Q: What is the target, and how does the starting design sit on it?

A: The target is chloroplastic chaperonin-like RBCX protein 1 from flowering plants, and the binder is a nanobody. All structures and effects here are computed, by comparing predicted interfaces, and none is measured.

Target: MESSARILSPTQFPSLFSLPNLNRGNVFPVRPIKPRAFKPMRLHCSKMYVPGFGEASPESKAARNLHNFFTYVAVRIVTAQLESYNPEAYLELMEFLDRHSLNDGDKFLASLMRESSRHKALALRILEVRSAYCKNDFEWDNLKRLAFKMVSESNTRIMREYLTETSPSDTEK

Starting nanobody: QVQLVESGGGLVQAEGSLRLSCLVSGDRFSAFAIGWYRQAPGKQREFVARINFGGNTHYADSVRGRFTISKDNSKKTLYLQMGSLQPEDTAVYYCRLAGLNDYWGQGTQVTVSS

Folding the sequences together gives this model.
Amino acid sequence: MESSARILSPTQFPSLFSLPNLNRGNVFPVRPIKPRAFKPMRLHCSKMYVPGFGEASPESKAARNLHNFFTYVAVRIVTAQLESYNPEAYLELMEFLDRHSLNDGDKFLASLMRESSRHKALALRILEVRSAYCKNDFEWDNLKRLAFKMVSESNTRIMREYLTETSPSDTEK
Amino acid sequence: QVQLVESGGGLVQAEGSLRLSCLVSGDRFSAFAIGWYRQAPGKQREFVARINFGGNTHYADSVRGRFTISKDNSKKTLYLQMGSLQPEDTAVYYCRLAGLNDYWGQGTQVTVSS
Repeated sequence: MESSARILSPTQFPSLFSLPNLNRGNVFPVRPIKPRAFKPMRLHCSKMYVPGFGEASPESKAARNLHNFFTYVAVRIVTAQLESYNPEAYLELMEFLDRHSLNDGDKFLASLMRESSRHKALALRILEVRSAYCKNDFEWDNLKRLAFKMVSESNTRIMREYLTETSPSDTEK
Repeated sequence: QVQLVESGGGLVQAEGSLRLSCLVSGDRFSAFAIGWYRQAPGKQREFVARINFGGNTHYADSVRGRFTISKDNSKKTLYLQMGSLQPEDTAVYYCRLAGLNDYWGQGTQVTVSS
């Protein structure tokens, strides 16, 4: 049974007047809230409009991807430990991975937990490691810093490569 | 994107040999294993052999001693050397790169006649 409480995350509705009245001379990036394709729960005031996300925010999509990544990291940590420490459990987990993918980490873990009592123990360990990694080891500020850096450096590189390739002084064209 | 292309399948008589190849293109950075699987007509896909990221190899009991998995990192190619082939080895053989996402090739047919 799934609770409807998770549907409420993107329910805030910014007022049409919450930003335009702050500074008369400033640009007003907020669009009116009447586009036919918008649902009321996705409205925003001071952010760029991002179409195509339905009832979820872009941040929710990114968080779901990161959630799946944490499952993959936890499996990688557990397999490395088991390979050295408990080879029999390692082989059991690897044989399960031969039949199941990590494309959907939660589906993987749910199936692993139900395979046998020994596989349940492996699933519980992976859940524990996933939680600990997310809370204690993942460098959240570094993720933000790297994301900004990657966008900035990639934008610069793309423009530099274009300008270098199209320079008239180098091509005589 | 990762793409996998198998080759080397064909028709061979019992007790014969074949070598399968799998050319891997794209970024393998997040992979923890690469291996071979097979599917006979009307049956579920089954594990054959894999190489884990630490370099260790593992084989299904039905092929242990007859098949050898290997890789050439400079050619980005995974191999399966199959010896002492039997009619029950007849199947479509698939290459799989396992990691954050799973990638599969289109498969190569191996047919072993009696």

Numbering runs sequentially along each chain, not by an antibody scheme. The nanobody covers a helical surface and the adjoining loop. Its F32 and L100 lie against the target's Y72, while its Y37, F47 and R50 gather around the target's D98. Each step mutates the parent, meaning the best nanobody so far.

Q: In CDR2, F53 grazes the target's R76, T79 and A80. Would F53Y strengthen the predicted grip?

A: No, it weakens it, and the model cannot place the variant reliably. Tyrosine adds only a hydroxyl, so this spot may lack room or a partner for one.

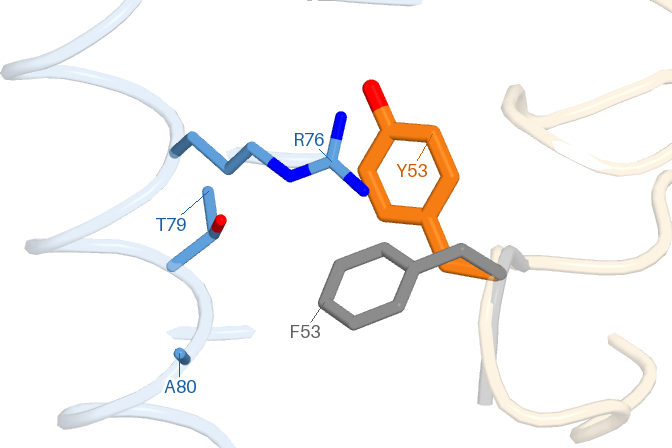
F53Y beside the target's R76, T79 and A80, with the old side chain gray, the new one orange and target residues blue. In every panel, a dashed line is a polar contact in that particular model; the text follows the consensus of the predictions, so the two can differ.

Q: CDR2's R50 rests on the target's M94 and forms a salt bridge with its D98. Tell me if R50Y compromises predicted binding.

A: Yes, it does, and no dependable pose emerges. Tyrosine cannot supply the positive charge that pairs with that aspartate, which is the likely cost.

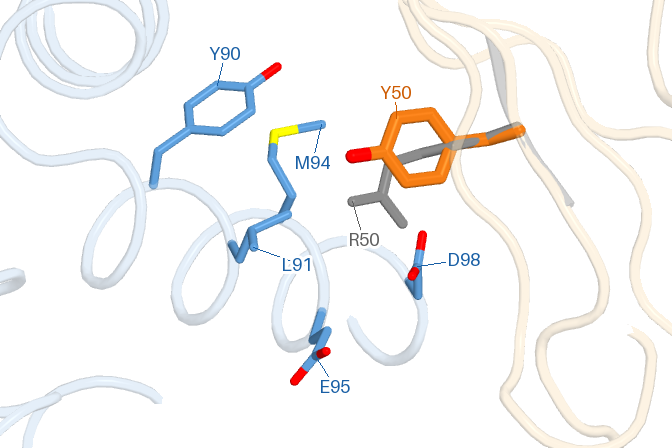
R50Y near the target's M94 and D98.

Q: N52 in CDR2 hydrogen-bonds to the target's Y90. D102 in CDR3 touches the target's S101 and makes a backbone hydrogen bond to its N103. Should N52D with D102W be considered a gain in modelled binding?

A: No, the pair loses binding in the model, and its placement is uncertain. A new charge on an acidic surface or a bulky ring against the target's loop could each be responsible.

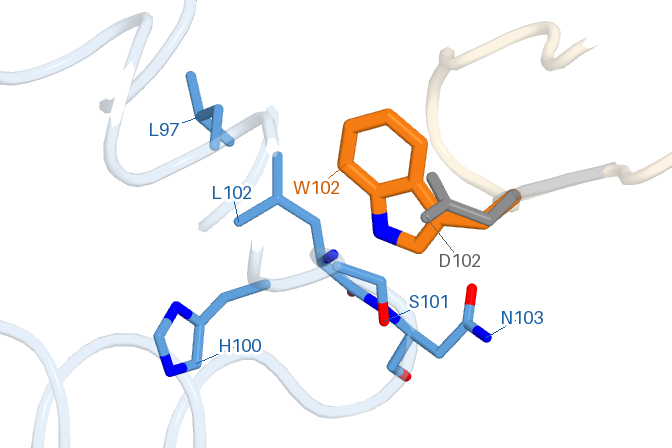
D102W beside the target's S101, L102 and N103.

Q: CDR3's G99 just brushes the target's Y72 and L102. What would you expect G99H to do to binding?

A: Probably weaken it, with no trustworthy pose to inspect. Glycine may let the loop bend or approach the target in a way that larger residues cannot.

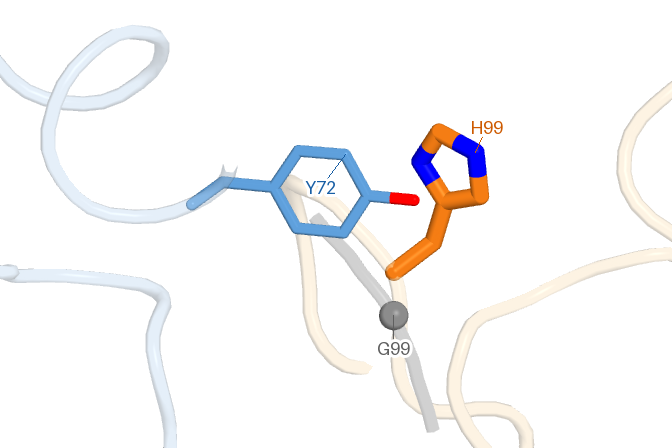
G99H next to the target's Y72.

Q: The backbone of CDR1's S30 hydrogen-bonds to the target's Y72, and R50 pairs with its D98. In CDR3, R96 bonds to the target backbone at L97 and H100, and N101 skims the target's N103. Would S30M, R50T, R96H and N101L together strengthen the predicted grip?

A: No, they weaken it, and the binding position is unresolved. Removing two interacting arginines is a plausible cause, but no single mutation can be blamed.

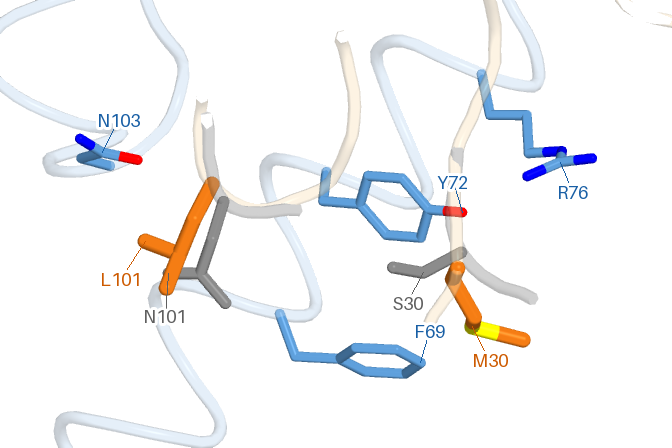
S30M and N101L with the target's F69, Y72, R76 and N103.

Q: F53 lightly touches the target's R76, T79 and A80, as N101 does its N103. Tell me if F53I with N101Y compromises predicted binding.

A: It doesn't; it strengthens it, and this becomes the parent. Y101 now lies against the target's N103, I53 only grazes its R76, and the binder's N56 loses a hydrogen bond to the target's E83. The tyrosine's broader surface may help, though the two mutations cannot be separated.

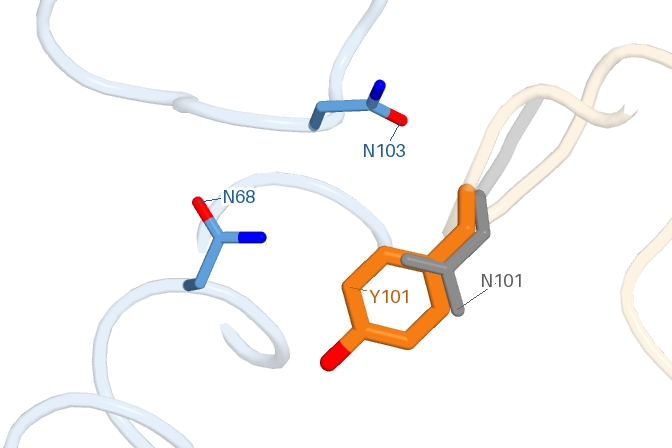
N101Y beside the target's N68 and N103.

Q: I53 grazes the target's R76, while CDR2's H58 touches and hydrogen-bonds to its E95. Should I53Y with H58F be considered a gain in modelled binding?

A: No, predicted binding falls sharply, without a reliable pose. Phenylalanine cannot make histidine's hydrogen bond, and tyrosine at 53 already fares poorly alone, so both may contribute.

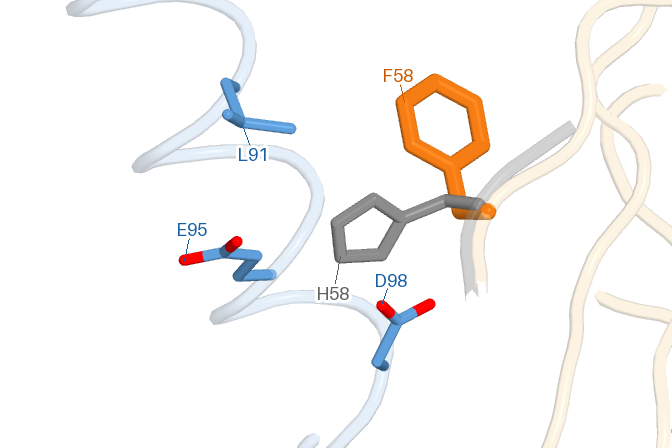
H58F near the target's L91, E95 and D98.

Q: S30 now leans on the target's Y72, G99 brushes its Y72 and L102, L100 sits against its F69 and Y72, and Y101 meets its N103. What would you expect from S30E, G99E, L100S and Y101D together?

A: Probably much weaker binding, and the model settles on no clear arrangement. Replacing two large contact residues with small polar ones while adding three negative charges likely suits this partly aromatic patch badly.

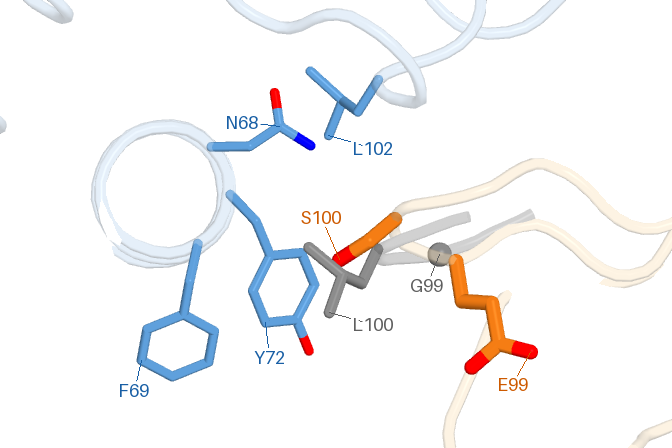
L100S and G99E with the target's F69, Y72 and L102.

Q: Would S30G alone, at the serine touching the target's Y72, strengthen the predicted grip?

A: No, it weakens it greatly, leaving the pose in doubt. Glycine removes the side chain and frees the backbone, which may unsettle CDR1.

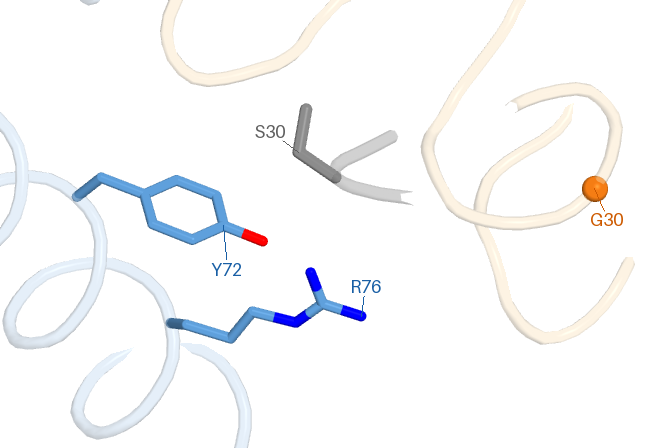
S30G near the target's Y72 and R76.

Q: CDR1's F29 skims the target's R76, and S30 touches its Y72. R50 engages the target's M94 and D98, and R96 its backbone at L97 and H100. Tell me if F29D, S30L, R50H and R96M together compromise predicted binding.

A: Yes, severely, and no credible pose remains. Histidine is mostly uncharged and methionine cannot replace arginine's hydrogen bonds, although the CDR1 mutations may also matter.

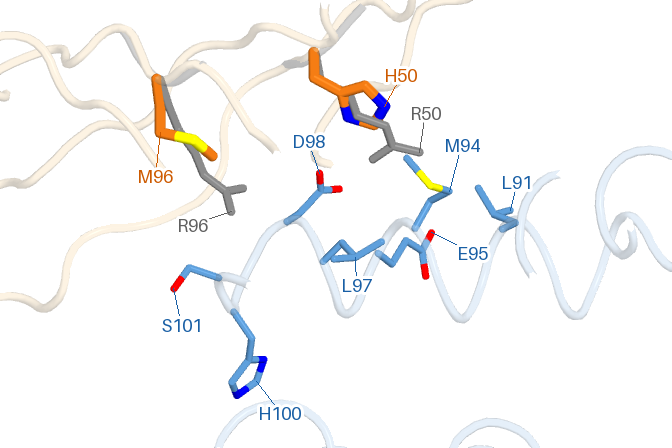
R50H and R96M facing the target's M94, L97, D98 and H100.

Q: L100 sits against the target's F69 and Y72. Should L100M be considered a gain in modelled binding?

A: Yes, it gains binding in the model and is carried forward. M100 touches the same two rings, so the contacts alone don't explain it. Its flexible, unbranched chain may fit them more closely.

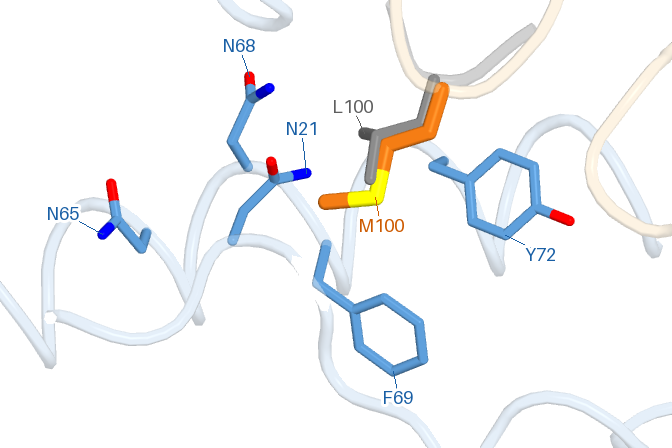
L100M with the target's N68, F69 and Y72.

Q: CDR2's T57 has no consistent contact with the target. What would you expect T57P to do to binding?

A: Probably weaken it. Proline makes no steady contact either, but the backbone hydrogen bond from the binder's S30 to the target's Y72 disappears. Proline may distort CDR2 and shift how the nanobody sits.

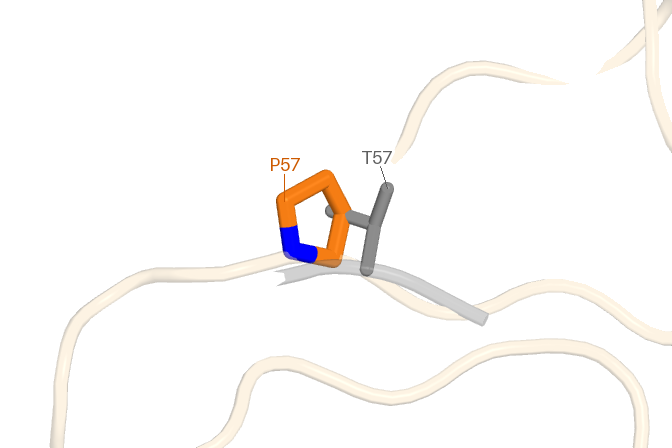
T57P, with no target residue close enough to draw.

Q: CDR1's F32 nestles against the target's Y72, V75, R76 and L102, and Y101 against its N103. Would F32Y with Y101H strengthen the predicted grip?

A: No, it weakens it. Y32 keeps the target's L102 but otherwise moves toward its M94 and L97, while H101 hardly reaches its N103. The binder's F29 loses a backbone bond to the target's R76, though M100 gains contact with its N68. Either a hydroxyl in a greasy pocket or the smaller ring at 101 could be the cost.

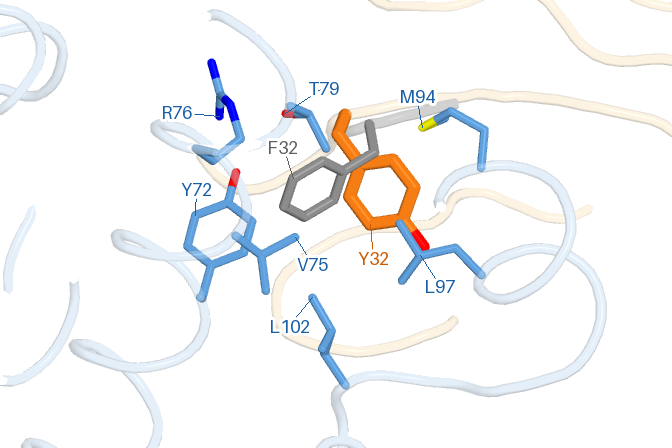
F32Y among the target's Y72, V75, R76, M94, L97 and L102.

Q: S30 and F32 both touch the target's Y72, with F32 also reaching its V75, R76 and L102. G54 in CDR2 and A98 in CDR3 make no lasting contact. Tell me if S30D, F32L, G54L and A98L together compromise predicted binding.

A: They don't; they strengthen it, giving a new parent. D30 keeps the backbone bond to the target's Y72 and adds a salt bridge to its R76. L32 rests on those same two residues, L54 grazes the target's E83, and L98 meets its L97. Elsewhere, the binder's N52 gains a hydrogen bond to the target's E83, and F29 loses its backbone bond to R76. The charge pair and added hydrophobic contact are plausible contributors, but neither is isolated.

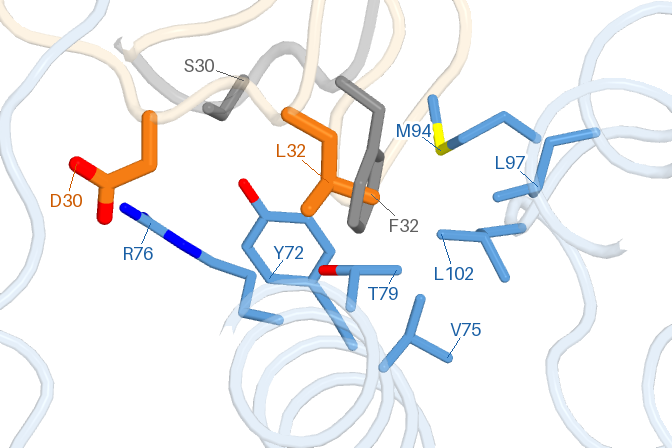
F32L and S30D near the target's Y72, V75 and R76.

Q: G99 still brushes the target's Y72 and L102, and Y101 covers its N103. Should G99K with Y101D be considered a gain in modelled binding?

A: No, the predicted loss is large and the pose uncertain. Lysine may crowd the loop, while aspartate gives up the tyrosine's broad contact surface.

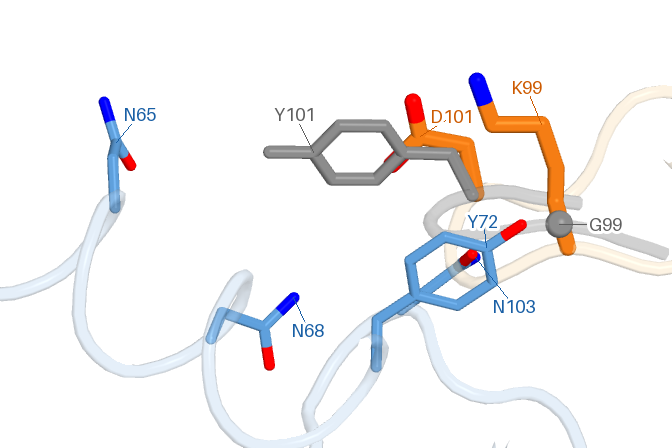
G99K and Y101D with the target's N68, Y72 and N103.

Q: What would you expect from G99K alone, replacing that light touch on the target's Y72 and L102?

A: Probably weaker binding, though less so than with Y101D, which suggests that aspartate carries its own cost. K99 presses on the target's Y72, but the binder's D30 loses its salt bridge to R76. As with histidine, a side chain here may disturb the fit.

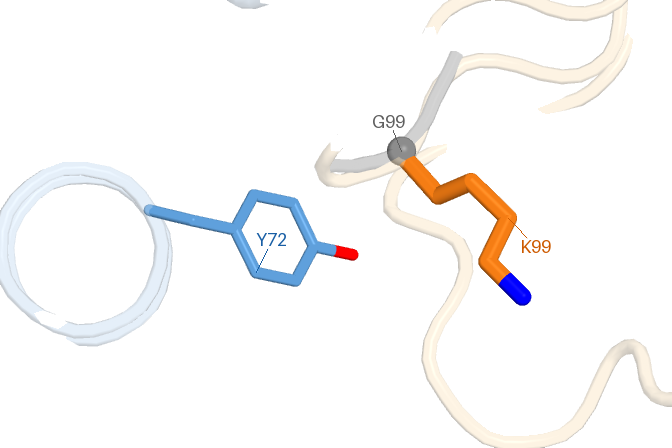
G99K against the target's Y72.

Q: N52 now hydrogen-bonds to the target's E83 and Y90. Would N52S strengthen the predicted grip?

A: No, modelled binding stays roughly where it was, and the parent is retained. Serine keeps only the bond to E83. The binder's L32 and I53 gain contacts while H58 and Y101 lose some, so the changes may cancel.

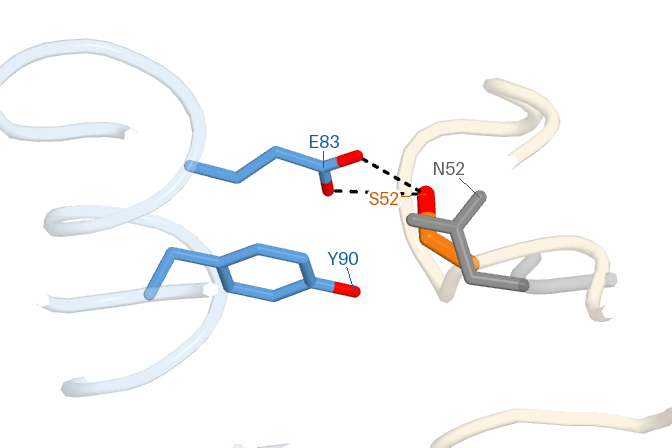
N52S beside the target's E83 and Y90.

Q: CDR1's A33 skims the target's M94, and G99 its Y72 and L102. Tell me if A33S with G99K compromises predicted binding.

A: Yes, heavily. S33 still only skims the target's M94, and K99 again leans on its Y72. The loss exceeds that of G99K alone, pointing to an added cost from serine that the contacts don't explain.

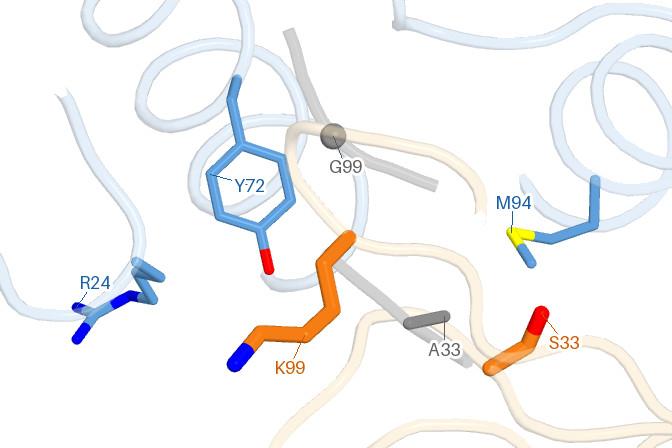
G99K and A33S with the target's Y72 and M94.

Q: Which design comes out best overall?

A: The one carrying S30D, F32L, F53I, G54L, A98L, L100M and N101Y. It is predicted to bind far better than the start, with moderate confidence in its interface.

Final nanobody: QVQLVESGGGLVQAEGSLRLSCLVSGDRFDALAIGWYRQAPGKQREFVARINILGNTHYADSVRGRFTISKDNSKKTLYLQMGSLQPEDTAVYYCRLLGMYDYWGQGTQVTVSS

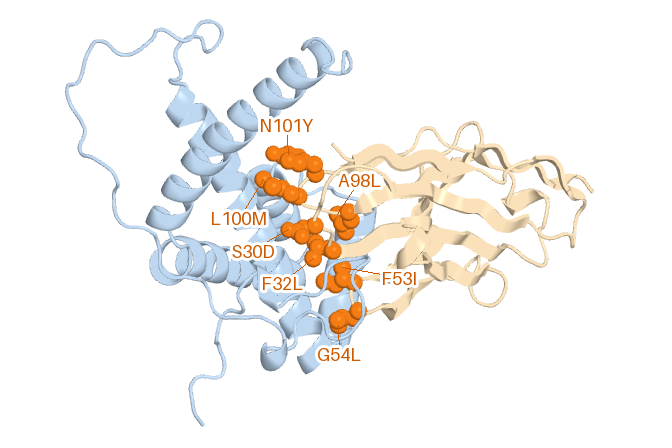
The final complex, with the target pale blue, the binder pale orange and side chains that differ from the start as orange spheres.

Q: What does this target want from a binder?

A: The predictions favor hydrophobic side chains around the target's F69, Y72 and L97. Methionine at binder position 100 has direct support, while leucines at 32 and 98 arrive as part of a favorable group.

They also favor matched polar partners. The binder's R50 and Y37 hold the target's D98, R96 bonds to its backbone at L97 and H100, and D30 pairs with its R76. Position 52 takes asparagine or serine toward the target's E83, while Y101 and D102 meet its N103.

The modelled results argue for keeping glycine at binder position 99 and arginine at 50, and probably arginine at 96, though that is never changed alone. They argue against glycine at 30, tyrosine at 53 and proline at 57 and, on evidence from combinations, serine at 33 and aspartate at 101.